# Editing a helical minibinder against LptB

The surface in question on LptB, the lipopolysaccharide export ATP-binding protein of Escherichia coli O157:H7, consists mostly of helices and a long loop. It mixes aromatic and aliphatic side chains with several arginines and some acidic residues.

Target sequence: ATLTAKNLAKAYKGRRVVEDVSLTVNSGEIVGLLGPNGAGKTTTFYMVVGIVPRDAGNIIIDDDDISLLPLHARARRGIGYLPQEASIFRRLSVYDNLMAVLQIRDDLSAEQREDRANELMEEFHIEHLRDSMGQSLSGGERRRVEIARALAANPKFILLDEPFAGVDPISVIDIKRIIEHLRDSGLGVLITDHNVRETLAVCERAYIVSQGHLIAHGTPTEILQDEHVKRVYLGEDFRL

Starting binder, 64 residues: NKEDEEVTAYADGLTADEQIDLLFENLSKVISARKAGDKKEAAKHLRRAVIVVIVYLANRGEGR

Folding the sequences together gives this model.
Amino acid sequence: ATLTAKNLAKAYKGRRVVEDVSLTVNSGEIVGLLGPNGAGKTTTFYMVVGIVPRDAGNIIIDDDDISLLPLHARARRGIGYLPQEASIFRRLSVYDNLMAVLQIRDDLSAEQREDRANELMEEFHIEHLRDSMGQSLSGGERRRVEIARALAANPKFILLDEPFAGVDPISVIDIKRIIEHLRDSGLGVLITDHNVRETLAVCERAYIVSQGHLIAHGTPTEILQDEHVKRVYLGEDFRL
Amino acid sequence: NKEDEEVTAYADGLTADEQIDLLFENLSKVISARKAGDKKEAAKHLRRAVIVVIVYLANRGEGR
Repeated sequence: ATLTAKNLAKAYKGRRVVEDVSLTVNSGEIVGLLGPNGAGKTTTFYMVVGIVPRDAGNIIIDDDDISLLPLHARARRGIGYLPQEASIFRRLSVYDNLMAVLQIRDDLSAEQREDRANELMEEFHIEHLRDSMGQSLSGGERRRVEIARALAANPKFILLDEPFAGVDPISVIDIKRIIEHLRDSGLGVLITDHNVRETLAVCERAYIVSQGHLIAHGTPTEILQDEHVKRVYLGEDFRL
Repeated sequence: NKEDEEVTAYADGLTADEQIDLLFENLSKVISARKAGDKKEAAKHLRRAVIVVIVYLANRGEGR
């Protein structure tokens, strides 16, 4: 499966924040969306998710143009979204956080929902937390449950909003492993983050946005060697 | 559709706690409708539950 954004544009109060940005994300791939502050990367990301309405362009999954679909319909078409802010259902147990989303799936029987909940808890090593309330979880525990819940919807693509923001160095390693696991499970992963080092370390490809335009696209190695990217974003001496 | 837009707007005006309460309300109605064999009622509340979850997640991204 392929998620495609074509020629996206957005203006606020007559000021163009995103002028012409295109990107793709394939199944089994981690793609970074990066750039300096105010470059338009977050607005681009939110247009793909469906949080920010686009002014122009198209958003497509394979041959299915989802550009006009509201946020919840995009979710049913395979767009998973993990916000930066804590999103755990605080007053639901871990099990109930997963079941709330599994109940939405009308393609599963009650037994299949139960089986899937158990599989997810095992996959993310959270079985021991089954009956723990969302509000009682540590940050690491919470993040694992939130990701497991995102998978409960059976997405084709997971869109990660600033997964490395405010994360200590030990937790970064854990987050990277989880992101790699999502890719290895066949999902397409799109990451937007201000932590350029951590994002480049995990992605196969990155798109660099500057002043509302795409200025580079390539592997981490190609990005790190791009003279324009170095000049406007990374600095001439940037190294991983 | 127009009903989905109305549910979205309503949910968007709620606090995070109120959104979770609305989610519970709709899921409870799904369970009750399934027990009664009322597929139309179950589908209605399923659709609303999806909208509430998505609005909730979107608002987390915007810091609300």

All structures and outcomes here come from computed models of the complex, not from measurements. Each step edits the incumbent, meaning the best design so far, and is compared with it. The first incumbent is the starting binder, which has no reliable placement on the target.

## Step 1: Y56L and L57I

These helix 3 edits remove an aromatic ring and shift a leucine's branch point, with no dependable starting contacts to go on. The variant ranks just as poorly as the incumbent. It too lacks a credible placement, and neither edit is kept.

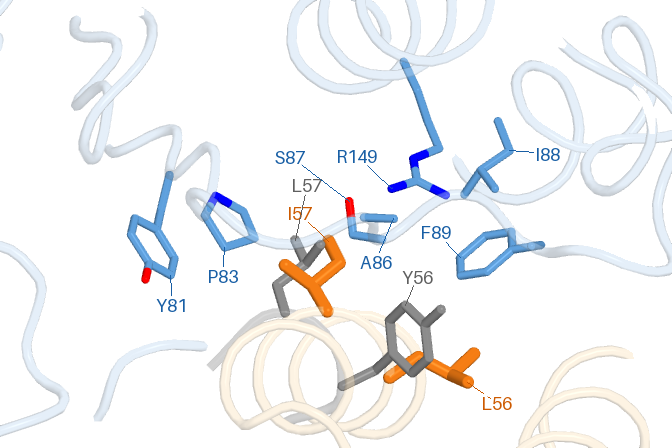
Y56L and L57I near target Y81, P83 and F89, with old side chains gray, new ones orange and target residues blue. Only one of the repeated predictions is pictured each time, with dashes for its possible hydrogen bonds; a bond that most other predictions lack is treated as absent in the text.

## Step 2: L23F, I51L and Y56Q

Helix 2 gains a ring at position 23, while helix 3 gets a leucine and a glutamine. The old residues have no assignable partners. Predicted binding is no better, and without a trustworthy model to interpret, the edits are dropped.

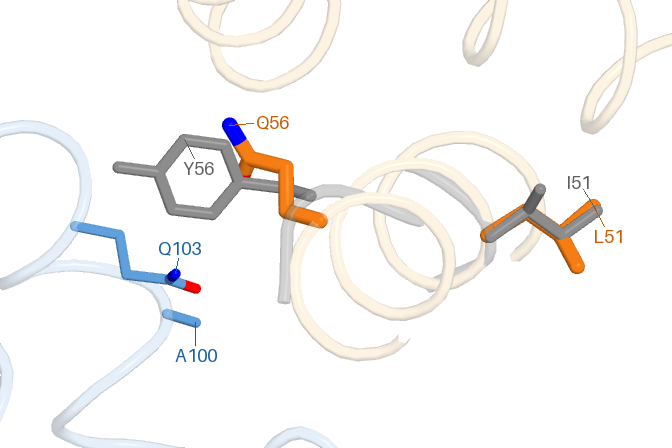
Y56Q and I51L near target A100 and Q103, with the old binder overlaid on the new pose.

## Step 3: R34T, I51S and G61N

Small polar residues go into helix 2, helix 3 and the tail, again with the old contacts unknown. The ranking stays equally low. The binder's position remains uncertain, and the start stays incumbent.

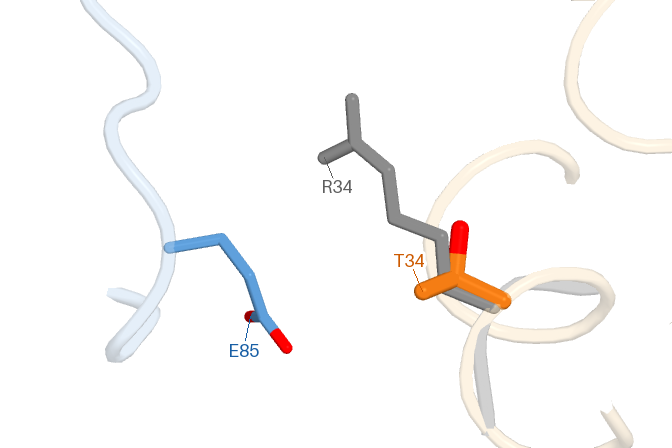
R34T near target E85, with the old binder overlaid on the new pose.

## Step 4: R47D and V50I

In helix 3, where partners are still undefined, one edit reverses a charge and the other adds a carbon. By the score, this is as poor as the incumbent. No reliable interface emerges, so both are discarded.

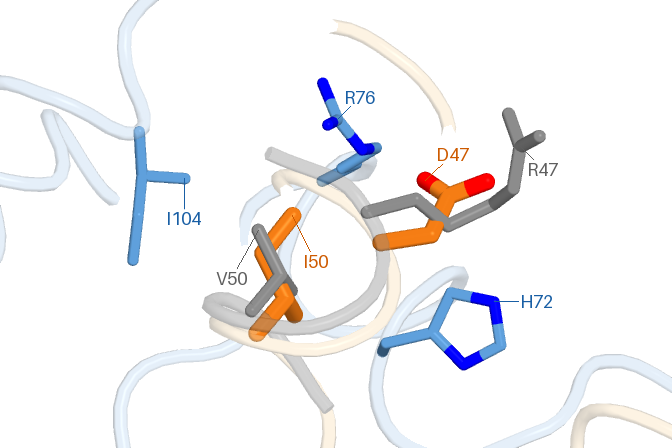
V50I and R47D beside target H72, R76 and I104.

## Step 5: R47N and V50L

The same positions, without established contacts, now become asparagine and leucine. This is a far better predicted binder and becomes the incumbent.

Binder N47 hydrogen-bonds to target R76, and binder L50 nestles against target H72, R76 and I104. Removing a positive charge near that arginine plausibly helps, but step 4 also does so, to no benefit. Leucine's shape, the neutral amide or both may make the difference.

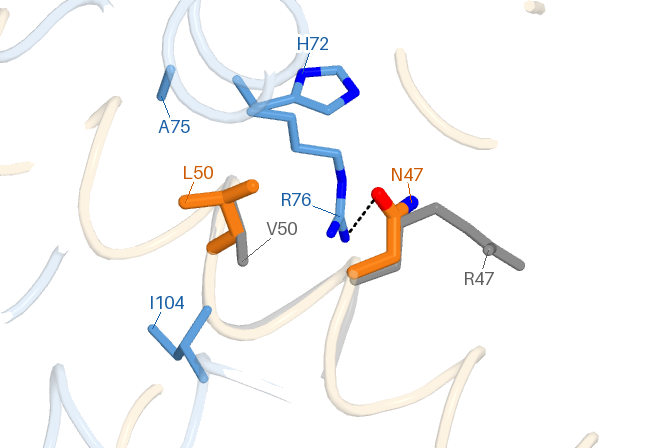
V50L and R47N beside target H72, A75, R76 and I104.

## Step 6: D17Y and L23Q

In helix 2, binder D17 forms salt bridges with target R90 and R91, plus a backbone hydrogen bond to the latter. Binder L23 rests on target F89. Replacing both is computed to be strongly unfavorable, and they stay. The variant loses its defined placement, possibly because it gives up charge pairing and a hydrophobic contact together.

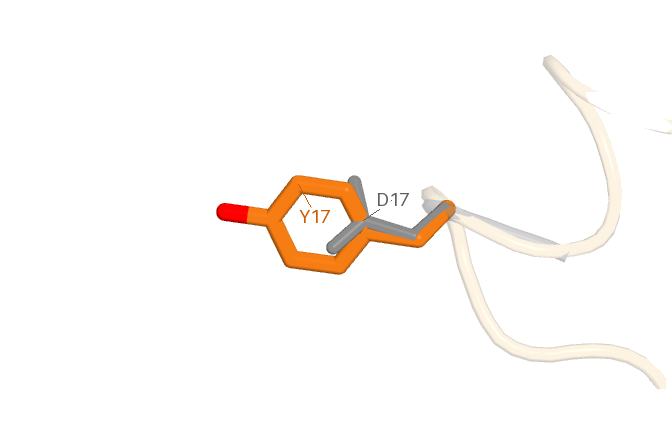
D17Y with the old binder overlaid on the new pose and no target residue close enough to draw.

## Step 7: L46E and L57V

In helix 3, binder L46 lies against target I104 and D106, and binder L57 against target Y81 and P83. The variant ranks far lower and is dropped.

V57 keeps the same partners, but E46 puts a negative charge beside target D106, making repulsion a likely contributor. Elsewhere, binder Y56 gains packing with target I88, while binder D17 and R34 lose their salt bridges to target R90 and D106, respectively.

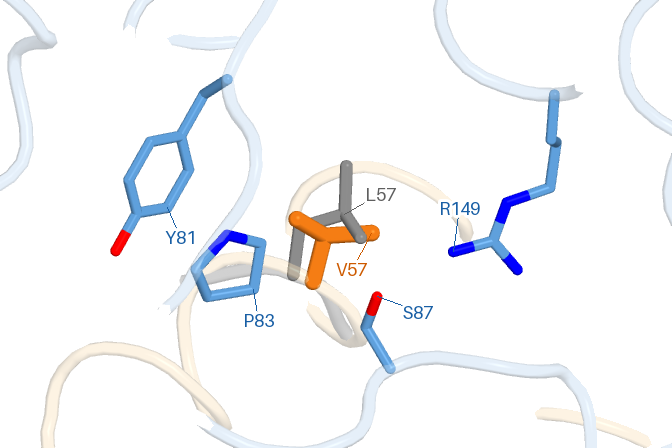
L57V among target Y81, P83, S87 and R149.

## Step 8: D17Y, R34Y and L46V

Binder R34, in helix 2, hydrogen-bonds to target Q103 and pairs with target D106, though it lies near target R113. It changes along with the arginine-binding D17 and with L46, which touches target I104 and D106. The combination is expected to hurt badly and is rejected. No dependable complex remains, and lost salt bridges are one possible cause.

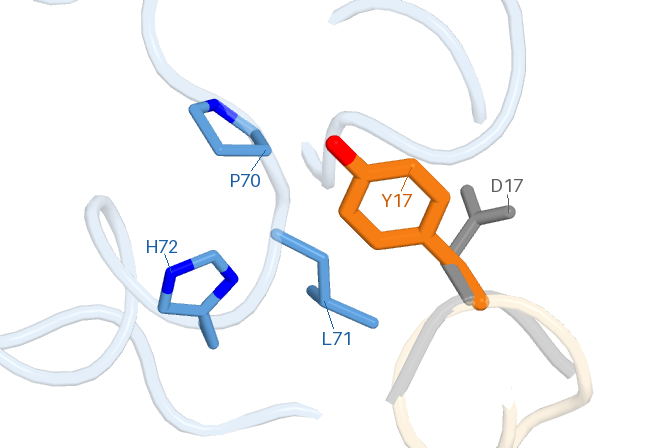
D17Y near target P70, L71 and H72, with the old binder overlaid on the new pose.

## Step 9: E62W and G63N

In the binder's tail, E62 touches target I51, while G63 has no consistent partner. The result is inferior by the score, so the incumbent stands.

W62 spreads over target Y46, I51 and V52, and N63 finds no lasting contact. Binder R60 gains hydrogen bonds to the backbone of target E85 and A86 but approaches the like-charged target R90. Binder N47, I54 and G61 lose their respective interactions with target R76, A75 and Y46. These shifts may outweigh the extra tail packing.

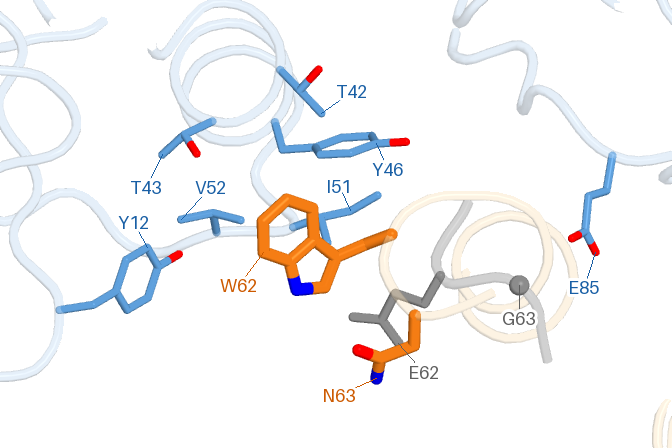
E62W and G63N near target Y46, I51, V52 and E85.

## Step 10: D4T and R34W

Binder D4, in helix 1, touches and hydrogen-bonds to target H72, while binder R34 engages target Q103 and D106. The edited design is a far poorer predicted binder and is set aside. Its placement is unreliable, perhaps because both polar attachments are disturbed.

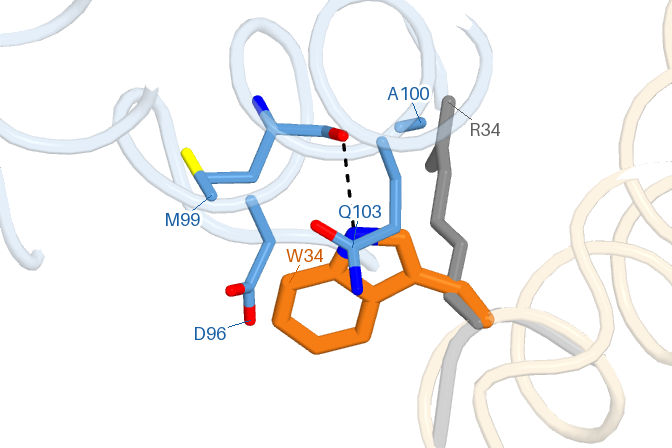
R34W near target D96, M99, A100 and Q103, with the old binder overlaid on the new pose.

## Step 11: D17W and R60F

Aromatics replace D17, the partner of target R90 and R91, and R60, which lies along target P83, A86 and S87 at the end of helix 3. This ranks far lower, and neither edit is kept. With no credible pose, the contacts cannot show which is responsible.

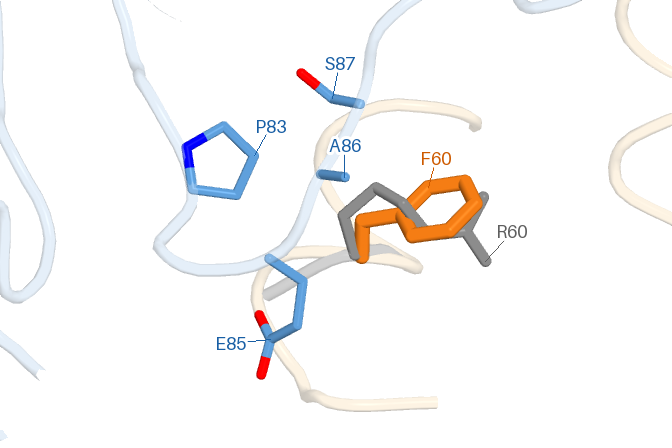
R60F beside target P83, E85, A86 and S87.

## Step 12: L27S, Y56W and E62F

Binder L27, in helix 2, touches target A100, and binder E62 touches target I51. Binder Y56 sits against target S87 and F89 and hydrogen-bonds to the backbone of target I88. Together the edits are computed to be very unfavorable and are discarded. The placement becomes uncertain, possibly because serine offers little packing and tryptophan lacks tyrosine's hydroxyl.

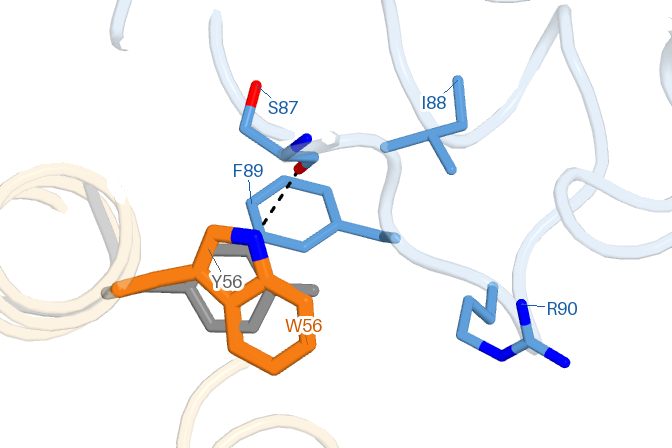
Y56W beside target S87, I88, F89 and R90.

## Step 13: L46D and R60M

Binder L46 contacts target I104 and D106, and binder R60 follows the target loop around A86. The variant is far inferior by the score and goes no further. It yields no trustworthy contacts, though repulsion from target D106 would fit step 7.

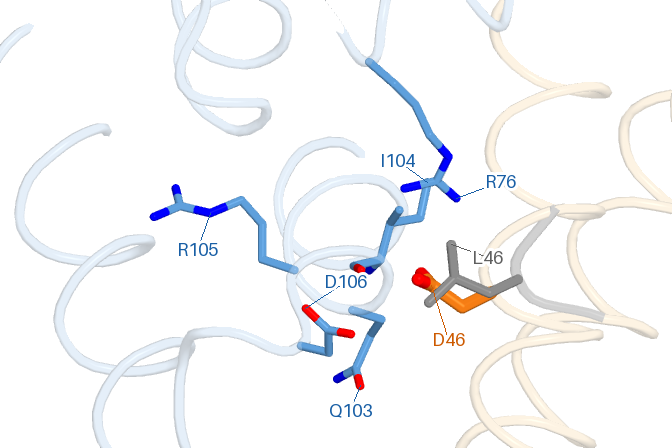
L46D near target R76, I104 and D106.

## Step 14: I20E and L46I

Binder I20, in helix 2, leans on target F89 and L92, and binder L46 on target I104 and D106. This pair ranks far higher, and both edits carry forward.

E20 still touches target F89, and adds hydrogen bonds to the backbone of target R90 and R91 and a salt bridge with R91. I46 keeps the leucine's partners. The glutamate's fit to this basic loop is the likelier explanation, although it is never tested alone.

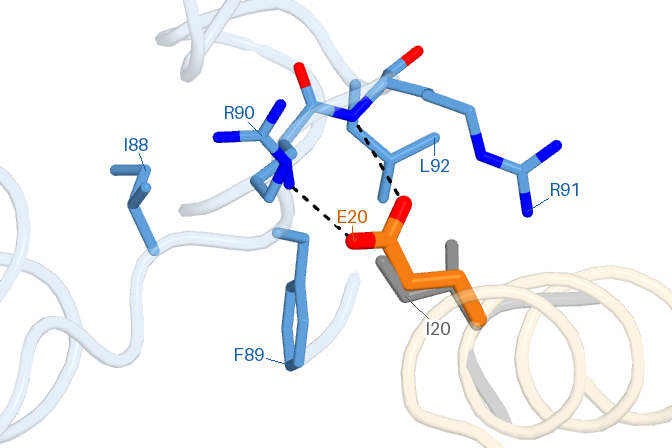
I20E beside the target loop from I88 to L92.

## Step 15: F24M, I46A and I54Q

Binder F24, in helix 2, has no regular partner. In helix 3, I46 touches target I104 and D106, and I54 meets target L71, H72 and A75. The edits are expected to help slightly, giving a new incumbent.

M24 reaches target L92, Q54 keeps the isoleucine's neighbors, and A46 retains only target I104. Binder R34 loses its salt bridge to target D106. The small gain may reflect offsetting changes.

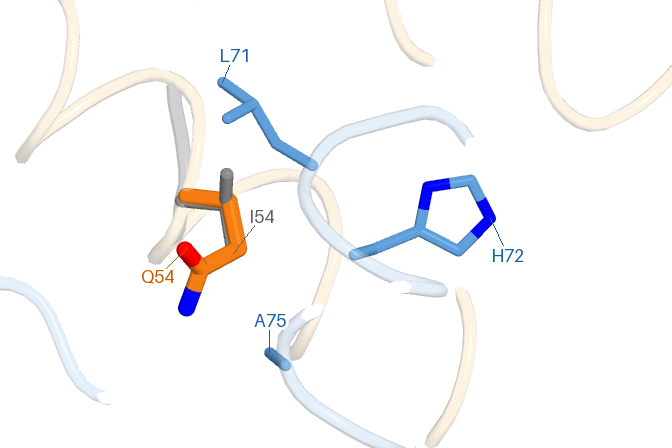
I54Q against target L71, H72 and A75.

## Step 16: D17W and G63I

Binder D17 now engages target R91 through packing, a backbone hydrogen bond and a salt bridge, while binder G63 only grazes target Y46. The ranking is essentially unchanged, so the incumbent stays.

W17 keeps those interactions except the salt bridge, and I63 settles against target Y46. Binder E20 and R64 add packing with target R90 and I51, respectively. E20 may make the charge at 17 dispensable, but earlier replacements there had different companion edits, so this is uncertain.

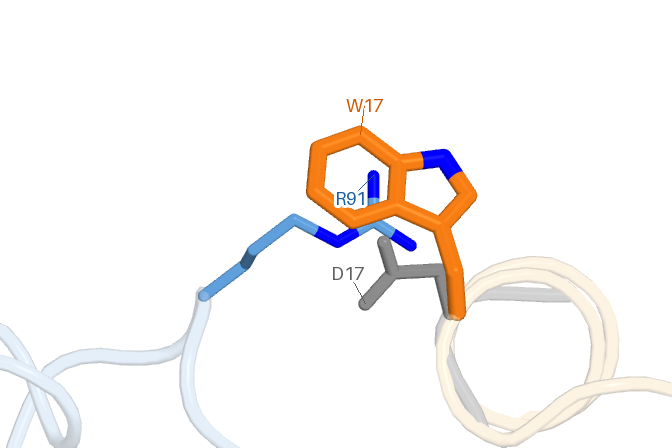
D17W beside target R91.

## What this target wants

The best design overall comes from step 15. It carries I20E, F24M, L46A, R47N, V50L and I54Q, ranks far above the start, and has a confidently predicted interface.

Final sequence: NKEDEEVTAYADGLTADEQEDLLMENLSKVISARKAGDKKEAAKHANRALIVVQVYLANRGEGR

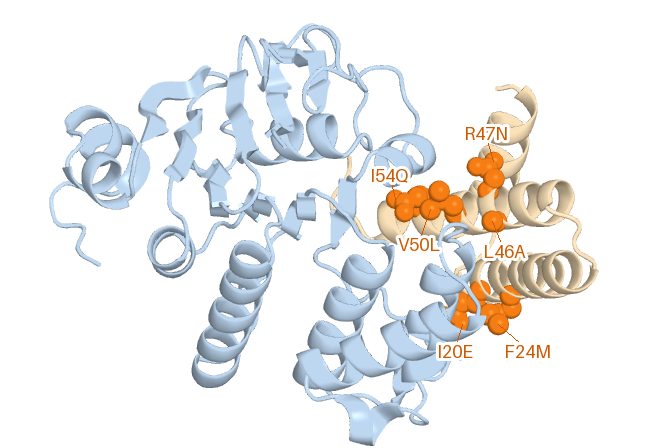
The whole final complex, with the target pale blue, the binder pale orange and side chains that differ from the start as orange spheres.

On helix 2, the predictions favor acidic residues facing target R91: D17, D21 and notably E20, which also reaches the loop backbone. Hydrophobic binder residues L23, M24 and L27 cover target F89, L92 and A100, while binder R34 hydrogen-bonds to target Q103 and R105. From helix 1, D4 engages target H72.

On helix 3, they favor neutral N47 together with L50 at target R76, and a nonpolar residue at 46, where alanine can suffice, against target I104. Binder Y56, L57 and R60 line the target stretch from Y81 to F89, and position 54 accommodates glutamine.

The predictions argue against an acid at 46, aromatics at 34, polar replacements at 23 or 27, and hydrophobic replacements for binder R60. Extra tail packing brings no net computed gain. Every step combines edits, so these single-position preferences remain inferences.